Fitting a nanobody to a charged protein surface

An exposed methionine flanked by acidic side chains poses a mixed chemical problem: a binder has to cover nonpolar surface while finding partners for the charges around it. This site, with a helix, strands and loops all in reach, belongs to a glycerol dehydratase reactivase beta/small subunit family protein from an unclassified Haladaptatus. Every structure and every verdict on binding here is computed, not measured.

The target: MSNTVPSLRPQILVYHHGGRCDVLDFVEYGIEEEGVPWQVERIPRDELLMVANMAAEDSRLGIGIAIGDGNPSRIVLQHERMPEEQPIFDLSSPTTTQARLLGANSARLAKRTPLKRIRE

The starting nanobody: QVQLQESGGGLVQAGGSLRLSCAASGRTDLVNSMGWFRQAPGKEREFVTAINLSYGYTNYADSVKGRFTISRDNAKNTAYLQMNSLKPEDTAVYYCAGIRKGILKTVEAAEYWGQGTQVTVSS

Predicted structure:
Amino acid sequence: MSNTVPSLRPQILVYHHGGRCDVLDFVEYGIEEEGVPWQVERIPRDELLMVANMAAEDSRLGIGIAIGDGNPSRIVLQHERMPEEQPIFDLSSPTTTQARLLGANSARLAKRTPLKRIRE
Amino acid sequence: QVQLQESGGGLVQAGGSLRLSCAASGRTDLVNSMGWFRQAPGKEREFVTAINLSYGYTNYADSVKGRFTISRDNAKNTAYLQMNSLKPEDTAVYYCAGIRKGILKTVEAAEYWGQGTQVTVSS
């Protein structure tokens, strides 16, 4: 096996509040399409800006995503070098298309390739 | 270089309580999470609990939820594990662990280990 130990692997971290949902699935599809490793964990906290920043700080790539399955749902994409109050993307009631684009952009951020525009 | 030293283990009757401490020294600025794992005789080392030192977010193994509480004192570079309502099944060597980055929930995640402290819960 040529993989590093999973905990030492540079990975995007995706922290989600509730159970699996379409938003989470499409975030993962977006990341996978760009070919960057990621790990999903359940963090049942409503403070999504804090959760995204914590995920970014926990990530060896410095990139974190927080997903809230509340009403409305919400996704936050963050980099560890950004202020907690200034996430890269903060989408309320995202469509599955927007979730997939946010996932892709998290990977593109890691690869330093141009980000895709996310139309609201 | 980070060193972790556990203390507070011992013998206690079922239903009793113990408090473990883990003091970190050396390059403690590199540690973002601390926690405990435990190993009973003949079993694999398993996750017990962890705390993110910056945000205070805690995780617990299902078997200890509601009975164990992890906390930290960042000024002293120390994490604490309050163990209440102890059961014979909690008998194990308890190891403090730490990690610079990542999720501290598996043995493979841990970058730093203490030497362990014995907790024995008699029936």

Numbering runs sequentially along each chain, with no antibody scheme. Each round makes replacements in the reference, the best design so far, and is compared with it.

What does Y57R do? The nanobody's Y57, in CDR2, lies against the target's I43, R45 and M54. Prediction: binding is greatly reduced. No reliable complex emerges, perhaps because arginine brings a positive charge to a largely nonpolar patch beside R45.

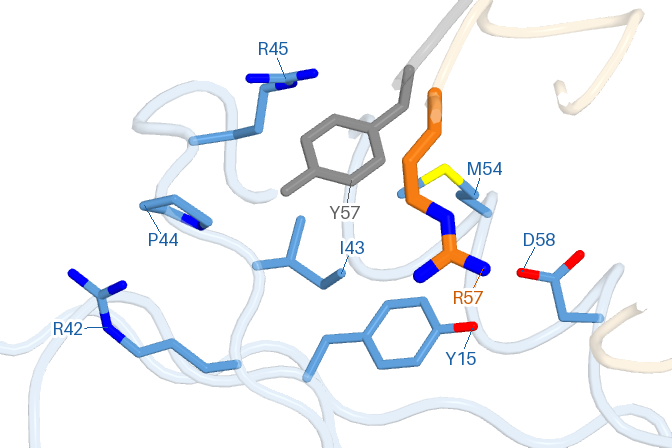
Y57R near target I43, R45 and M54, with the old side chain gray, the new one orange and target residues blue. Only one of the repeated predictions is pictured each time, with dashes for its possible hydrogen bonds; some don't hold up in repeat predictions, and the text doesn't count them.

What about Y55N? This CDR2 tyrosine covers M50, M54 and E57 on the target helix and hydrogen bonds to N53 and E57. Prediction: binding is sharply reduced, with no dependable pose. Asparagine can hydrogen bond, but probably cannot cover the methionines as a ring does.

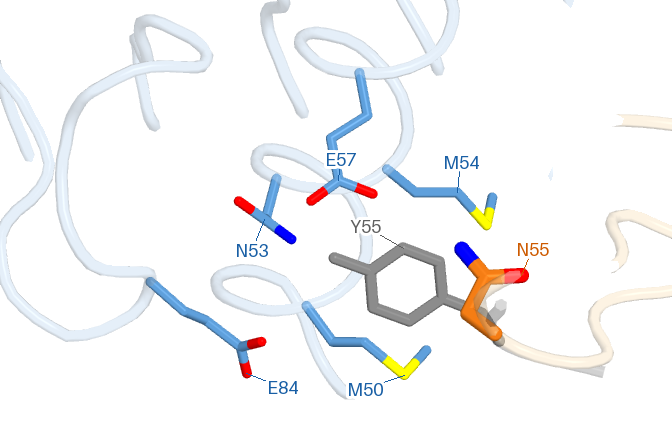
Y55N with target M50, N53, M54 and E57.

How does K101V fare? In CDR3, K101 forms a salt bridge with target E80, rests on R60 and hydrogen bonds to the backbone of E57. Prediction: a large reduction in binding. The model finds no convincing arrangement, plausibly because valine has neither lysine's reach nor its charge.

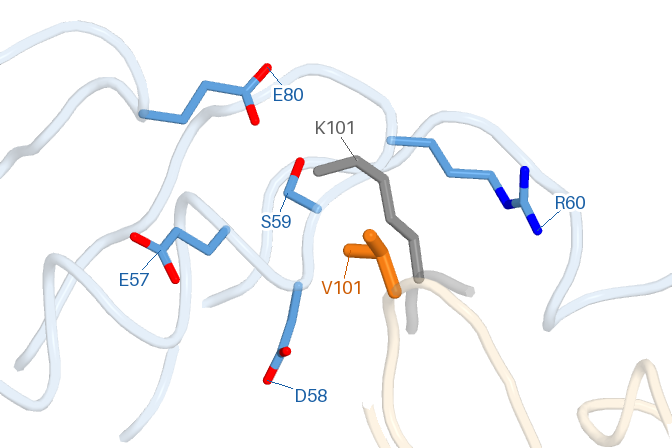
K101V overlaid on the earlier pose, with target E57, R60 and E80.

What follows from E108D? The CDR3 glutamate hydrogen bonds through its backbone to target S7. Prediction: binding is essentially unchanged, and the reference stays. Aspartate only grazes target P6 and S7, suggesting that this contact contributes little.

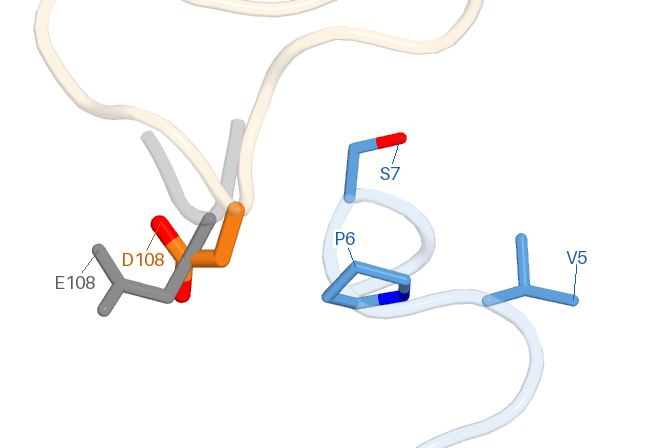
E108D beside target P6 and S7.

What if Y57E, G102Y and E111I come together? Y57 covers target I43, R45 and M54. In CDR3, G102 makes a backbone-to-backbone hydrogen bond with target D58, while E111 touches L8 and pairs with R60. Prediction: binding is greatly reduced, with no reliable pose. Lost packing, crowding or the missing salt bridge could each be responsible.

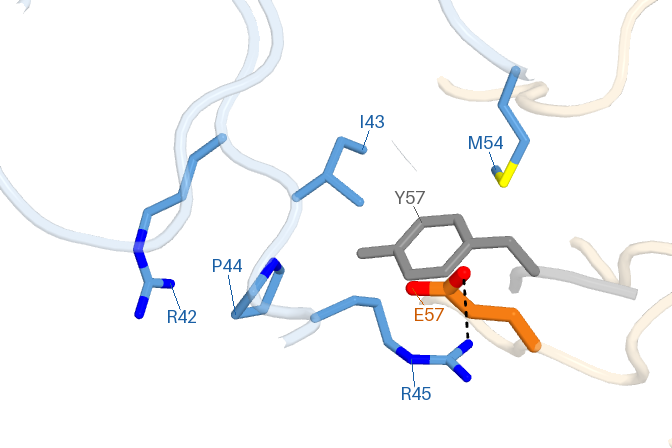
Y57E with target I43, R45 and M54.

How about G102N alone? The glycine meets target D58 backbone to backbone. Prediction: binding is reduced. Asparagine keeps a backbone bond to D58, touches M54 and hydrogen bonds to E57 and D58, but the pose shifts. Although the nanobody's K101 and I103 gain contacts, its N52 loses M54 and D58, and Y55 no longer rests on target E57. Making room for a side chain seems to cost more than it brings.

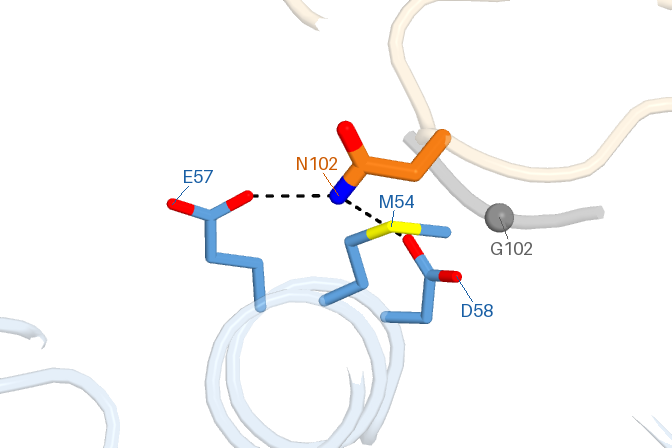
G102N with target M54, E57 and D58, the old binder overlaid on the new pose.

Where does Y57V lead? The tyrosine spans target I43, R45 and M54. Prediction: binding is improved, and this design becomes the reference. Valine keeps I43 and M54 while giving up R45. A small hydrophobic group appears sufficient here, though the contacts do not explain the gain.

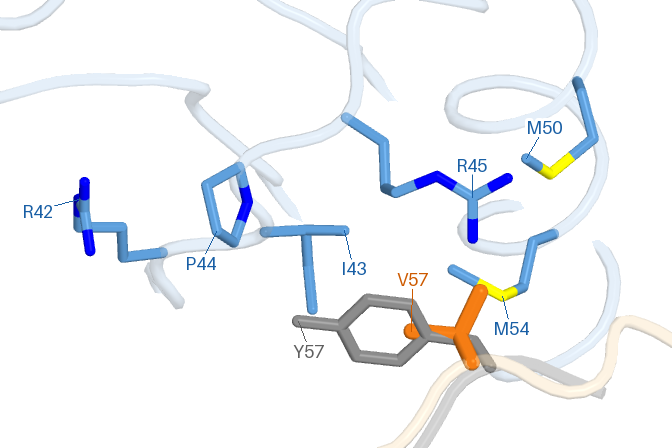
Y57V among target I43, R45 and M54.

What does I103K do? In the reference, this CDR3 isoleucine sits on the target's strands, against L13, Y15, Q39 and E41. Prediction: binding is strongly reduced, and no trustworthy pose appears. Despite the nearby glutamate, lysine may cover this surface poorly.

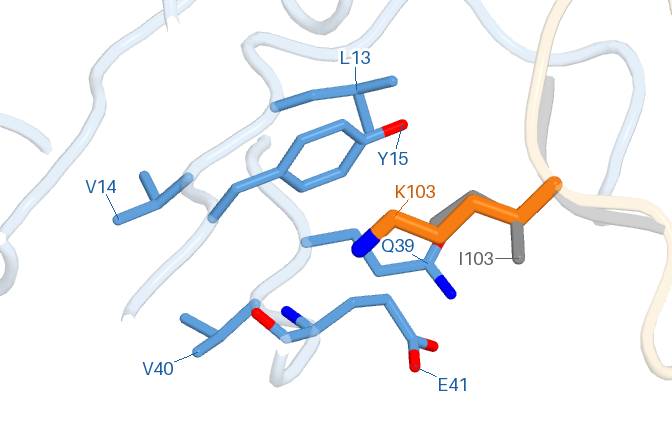
I103K overlaid on the earlier pose, with target L13, Y15, Q39 and E41.

What comes of N52S, Y55W and I103L? N52, in CDR2, touches target M54 and hydrogen bonds to D58; Y55 lies along the helix, and I103 on the strands. Prediction: a large reduction in binding, with no settled complex. Each replacement keeps the general chemistry but alters size or shape, and none can be singled out.

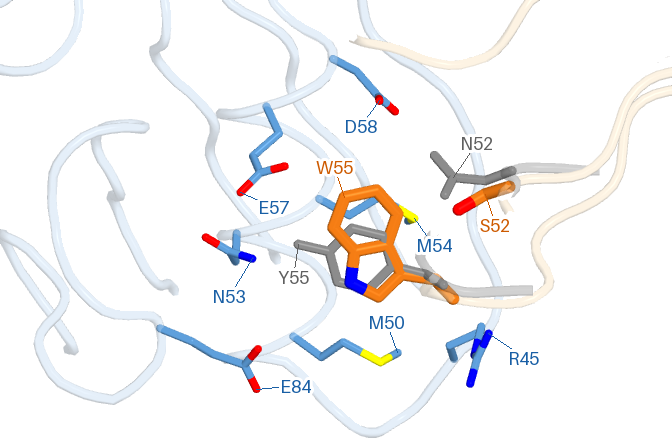
Y55W and N52S with target M50, M54, E57 and D58.

And R100K, G102S and E111D? The nanobody's R100 sits near the like-charged target R60, G102 bonds to the backbone of D58, and E111 touches L8 and pairs with R60. Prediction: binding is greatly reduced, without a credible pose. Given G102N, the serine is a suspect, but this round does not isolate it.

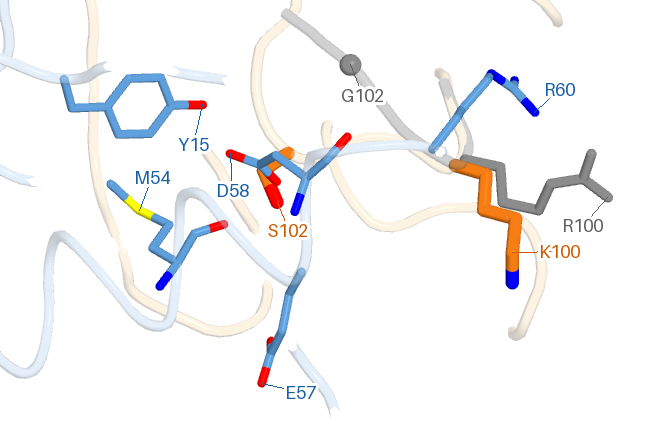
G102S and R100K overlaid on the earlier pose, with target D58 and R60.

How do Y55M, G102A and I103D fare? The original residues meet the target's helix methionines, D58 backbone and strands, respectively. Prediction: binding is steeply reduced, and no reliable complex forms in the model. Losing the ring, adding a methyl group or putting an acid near target E41 might each contribute.

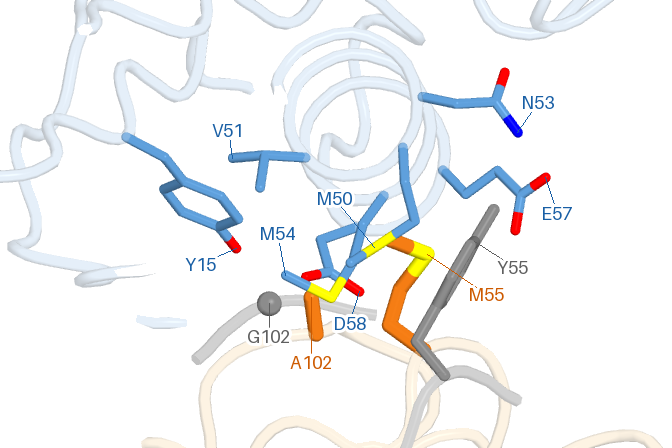
Y55M and G102A overlaid on the earlier pose, with target M50, M54 and D58.

What about Y55L? The tyrosine covers target M50, M54 and E57 and hydrogen bonds to N53 and E57. Prediction: binding is greatly reduced, with no dependable pose. Read alongside Y55N, this suggests that neither polarity nor hydrophobicity is enough alone; tyrosine offers a broad ring and a hydroxyl together.

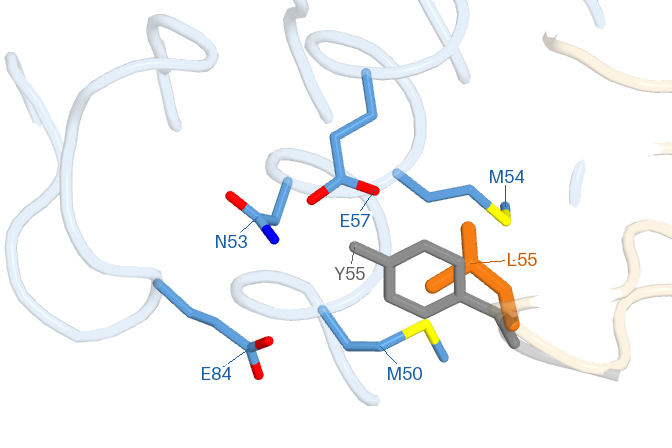
Y55L overlaid on the earlier pose, with target M50, N53, M54 and E57.

What happens with I103R? The isoleucine contacts target L13, Y15, Q39 and E41. Prediction: binding is about unchanged, so the reference stands. Arginine lies against Y15 and E41 and forms a salt bridge with the latter, while the nanobody's A109 loses its backbone bond to target S7. Positive charge alone therefore cannot explain the lysine result; arginine's flat end group may suit this surface better.

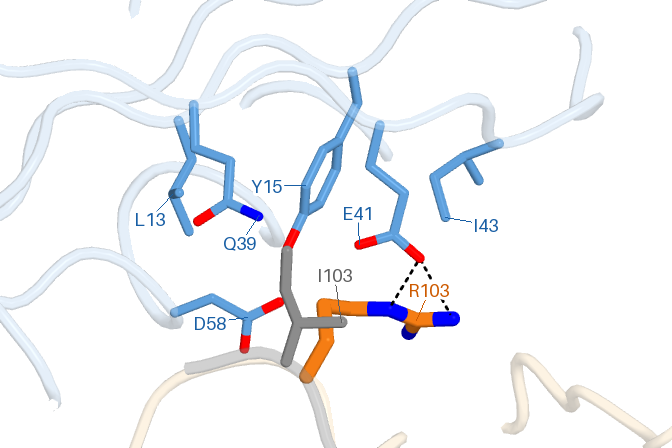
I103R with target L13, Y15, Q39 and E41.

Where does N52Q lead? The asparagine touches target M54 and hydrogen bonds to D58. Prediction: binding is improved, giving a new reference. Glutamine keeps both contacts and also bonds to target E57, which gains further hydrogen bonds from the nanobody's N32 and S54 while losing contact with Y55. The extra methylene probably lets the amide reach both acids, with its neighbors rearranging around it.

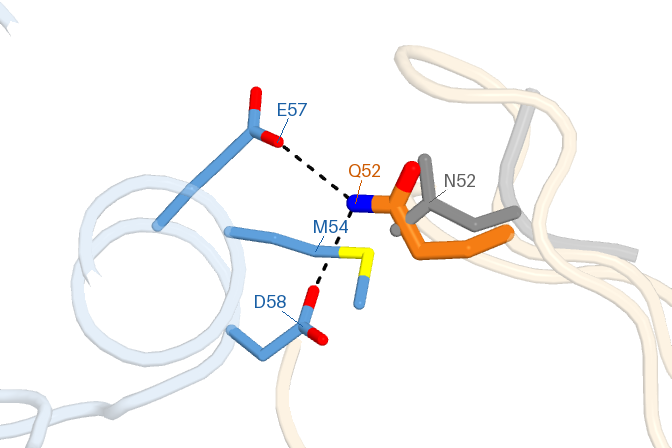
N52Q with target M54, E57 and D58.

What do L30S, V57Y and E111D do together? L30, in CDR1, has no lasting target contact, V57 now touches only M54, and E111 pairs with target R60. Prediction: binding is improved, and all three are carried forward. The restored tyrosine covers I43, R45 and M54, aspartate keeps the salt bridge, and serine stays clear of the target. Broader packing may help, but valine did better earlier, and no single replacement can take the credit.

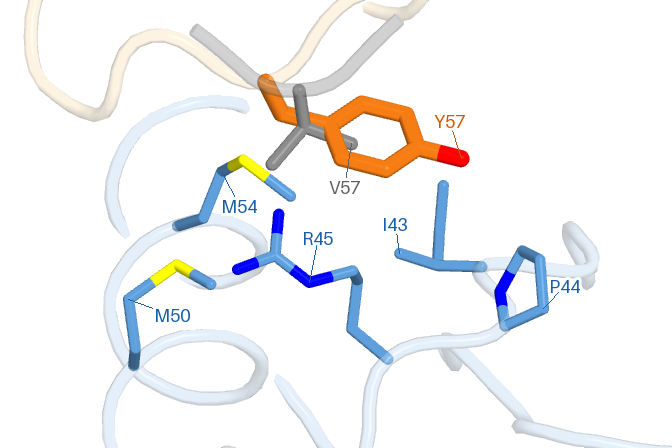
V57Y with target I43, R45 and M54.

How about Y55E, G102N and D111S? Y55 now lies against target M50, N53, M54 and E84, hydrogen bonding to E84. G102 bonds to the D58 backbone, and D111 pairs with R60. Prediction: binding is greatly reduced, with no convincing pose. An acid near E84, a side chain in place of glycine and a lost salt bridge are all plausible causes.

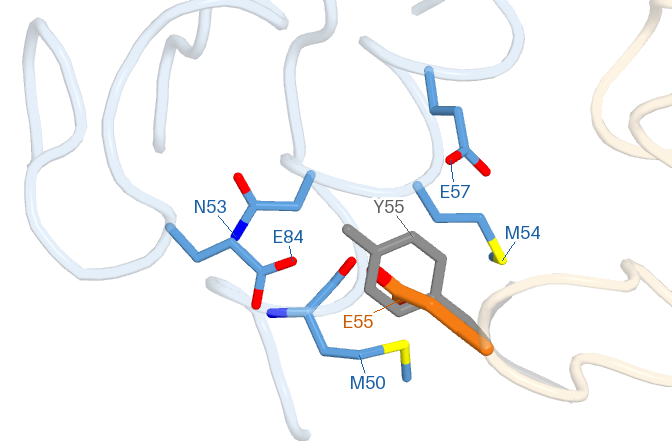
Y55E overlaid on the earlier pose, with target M50, N53, M54 and E84.

What does G102L do? The glycine still makes its backbone hydrogen bond to target D58. Prediction: a large reduction in binding, and no reliable complex. Leucine likely crowds the close approach to the helix, without the hydrogen bonds that asparagine could offer in return.

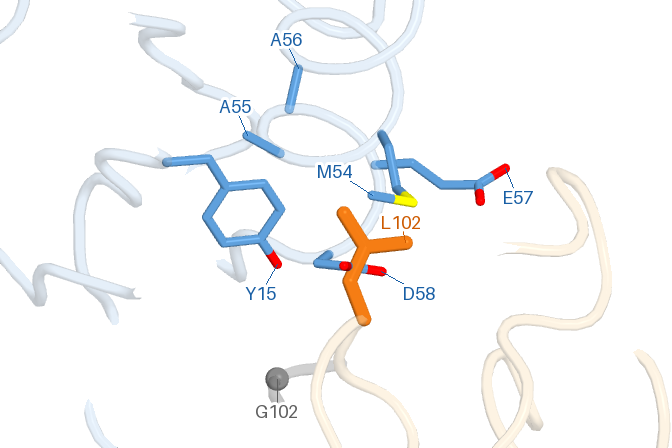
G102L overlaid on the earlier pose, with target M54, E57 and D58.

The best design overall comes from round 15 and differs from the start by L30S, N52Q and E111D. Its predicted binding is greatly improved over the start, and its modelled interface is confident.

The final nanobody: QVQLQESGGGLVQAGGSLRLSCAASGRTDSVNSMGWFRQAPGKEREFVTAIQLSYGYTNYADSVKGRFTISRDNAKNTAYLQMNSLKPEDTAVYYCAGIRKGILKTVEAADYWGQGTQVTVSS

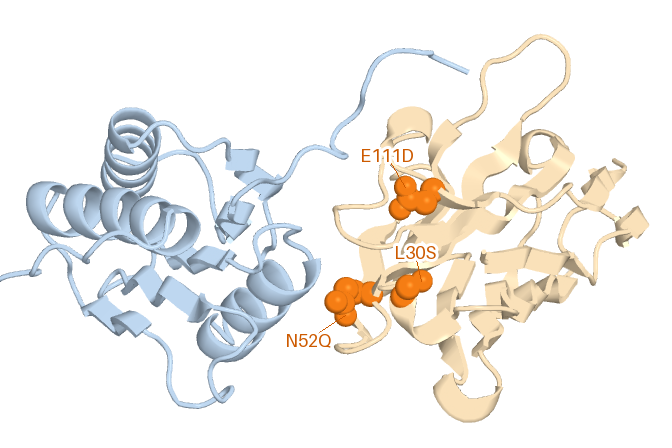
The whole final complex, with the target pale blue, the binder pale orange and side chains that differ from the start as orange spheres.

The predictions favor a binder that covers the target's helix methionines and hydrogen bonds to the acids beside them. In CDR2, that means tyrosine at 55 over M50 and M54, glutamine at 52 reaching target E57 and D58, and tyrosine or valine at 57 on the patch around I43 and M54. In CDR3, they favor glycine at 102 against the D58 backbone, lysine at 101 for E80, and isoleucine or arginine at 103 on the strands. The better designs also keep K105 paired with target E41 and an acid at 111 paired with R60, though neither is tested alone.

The changes to avoid, by the same predictions, are losing the tyrosine at 55, adding a side chain at 102, or placing arginine at 57, valine at 101 or lysine at 103.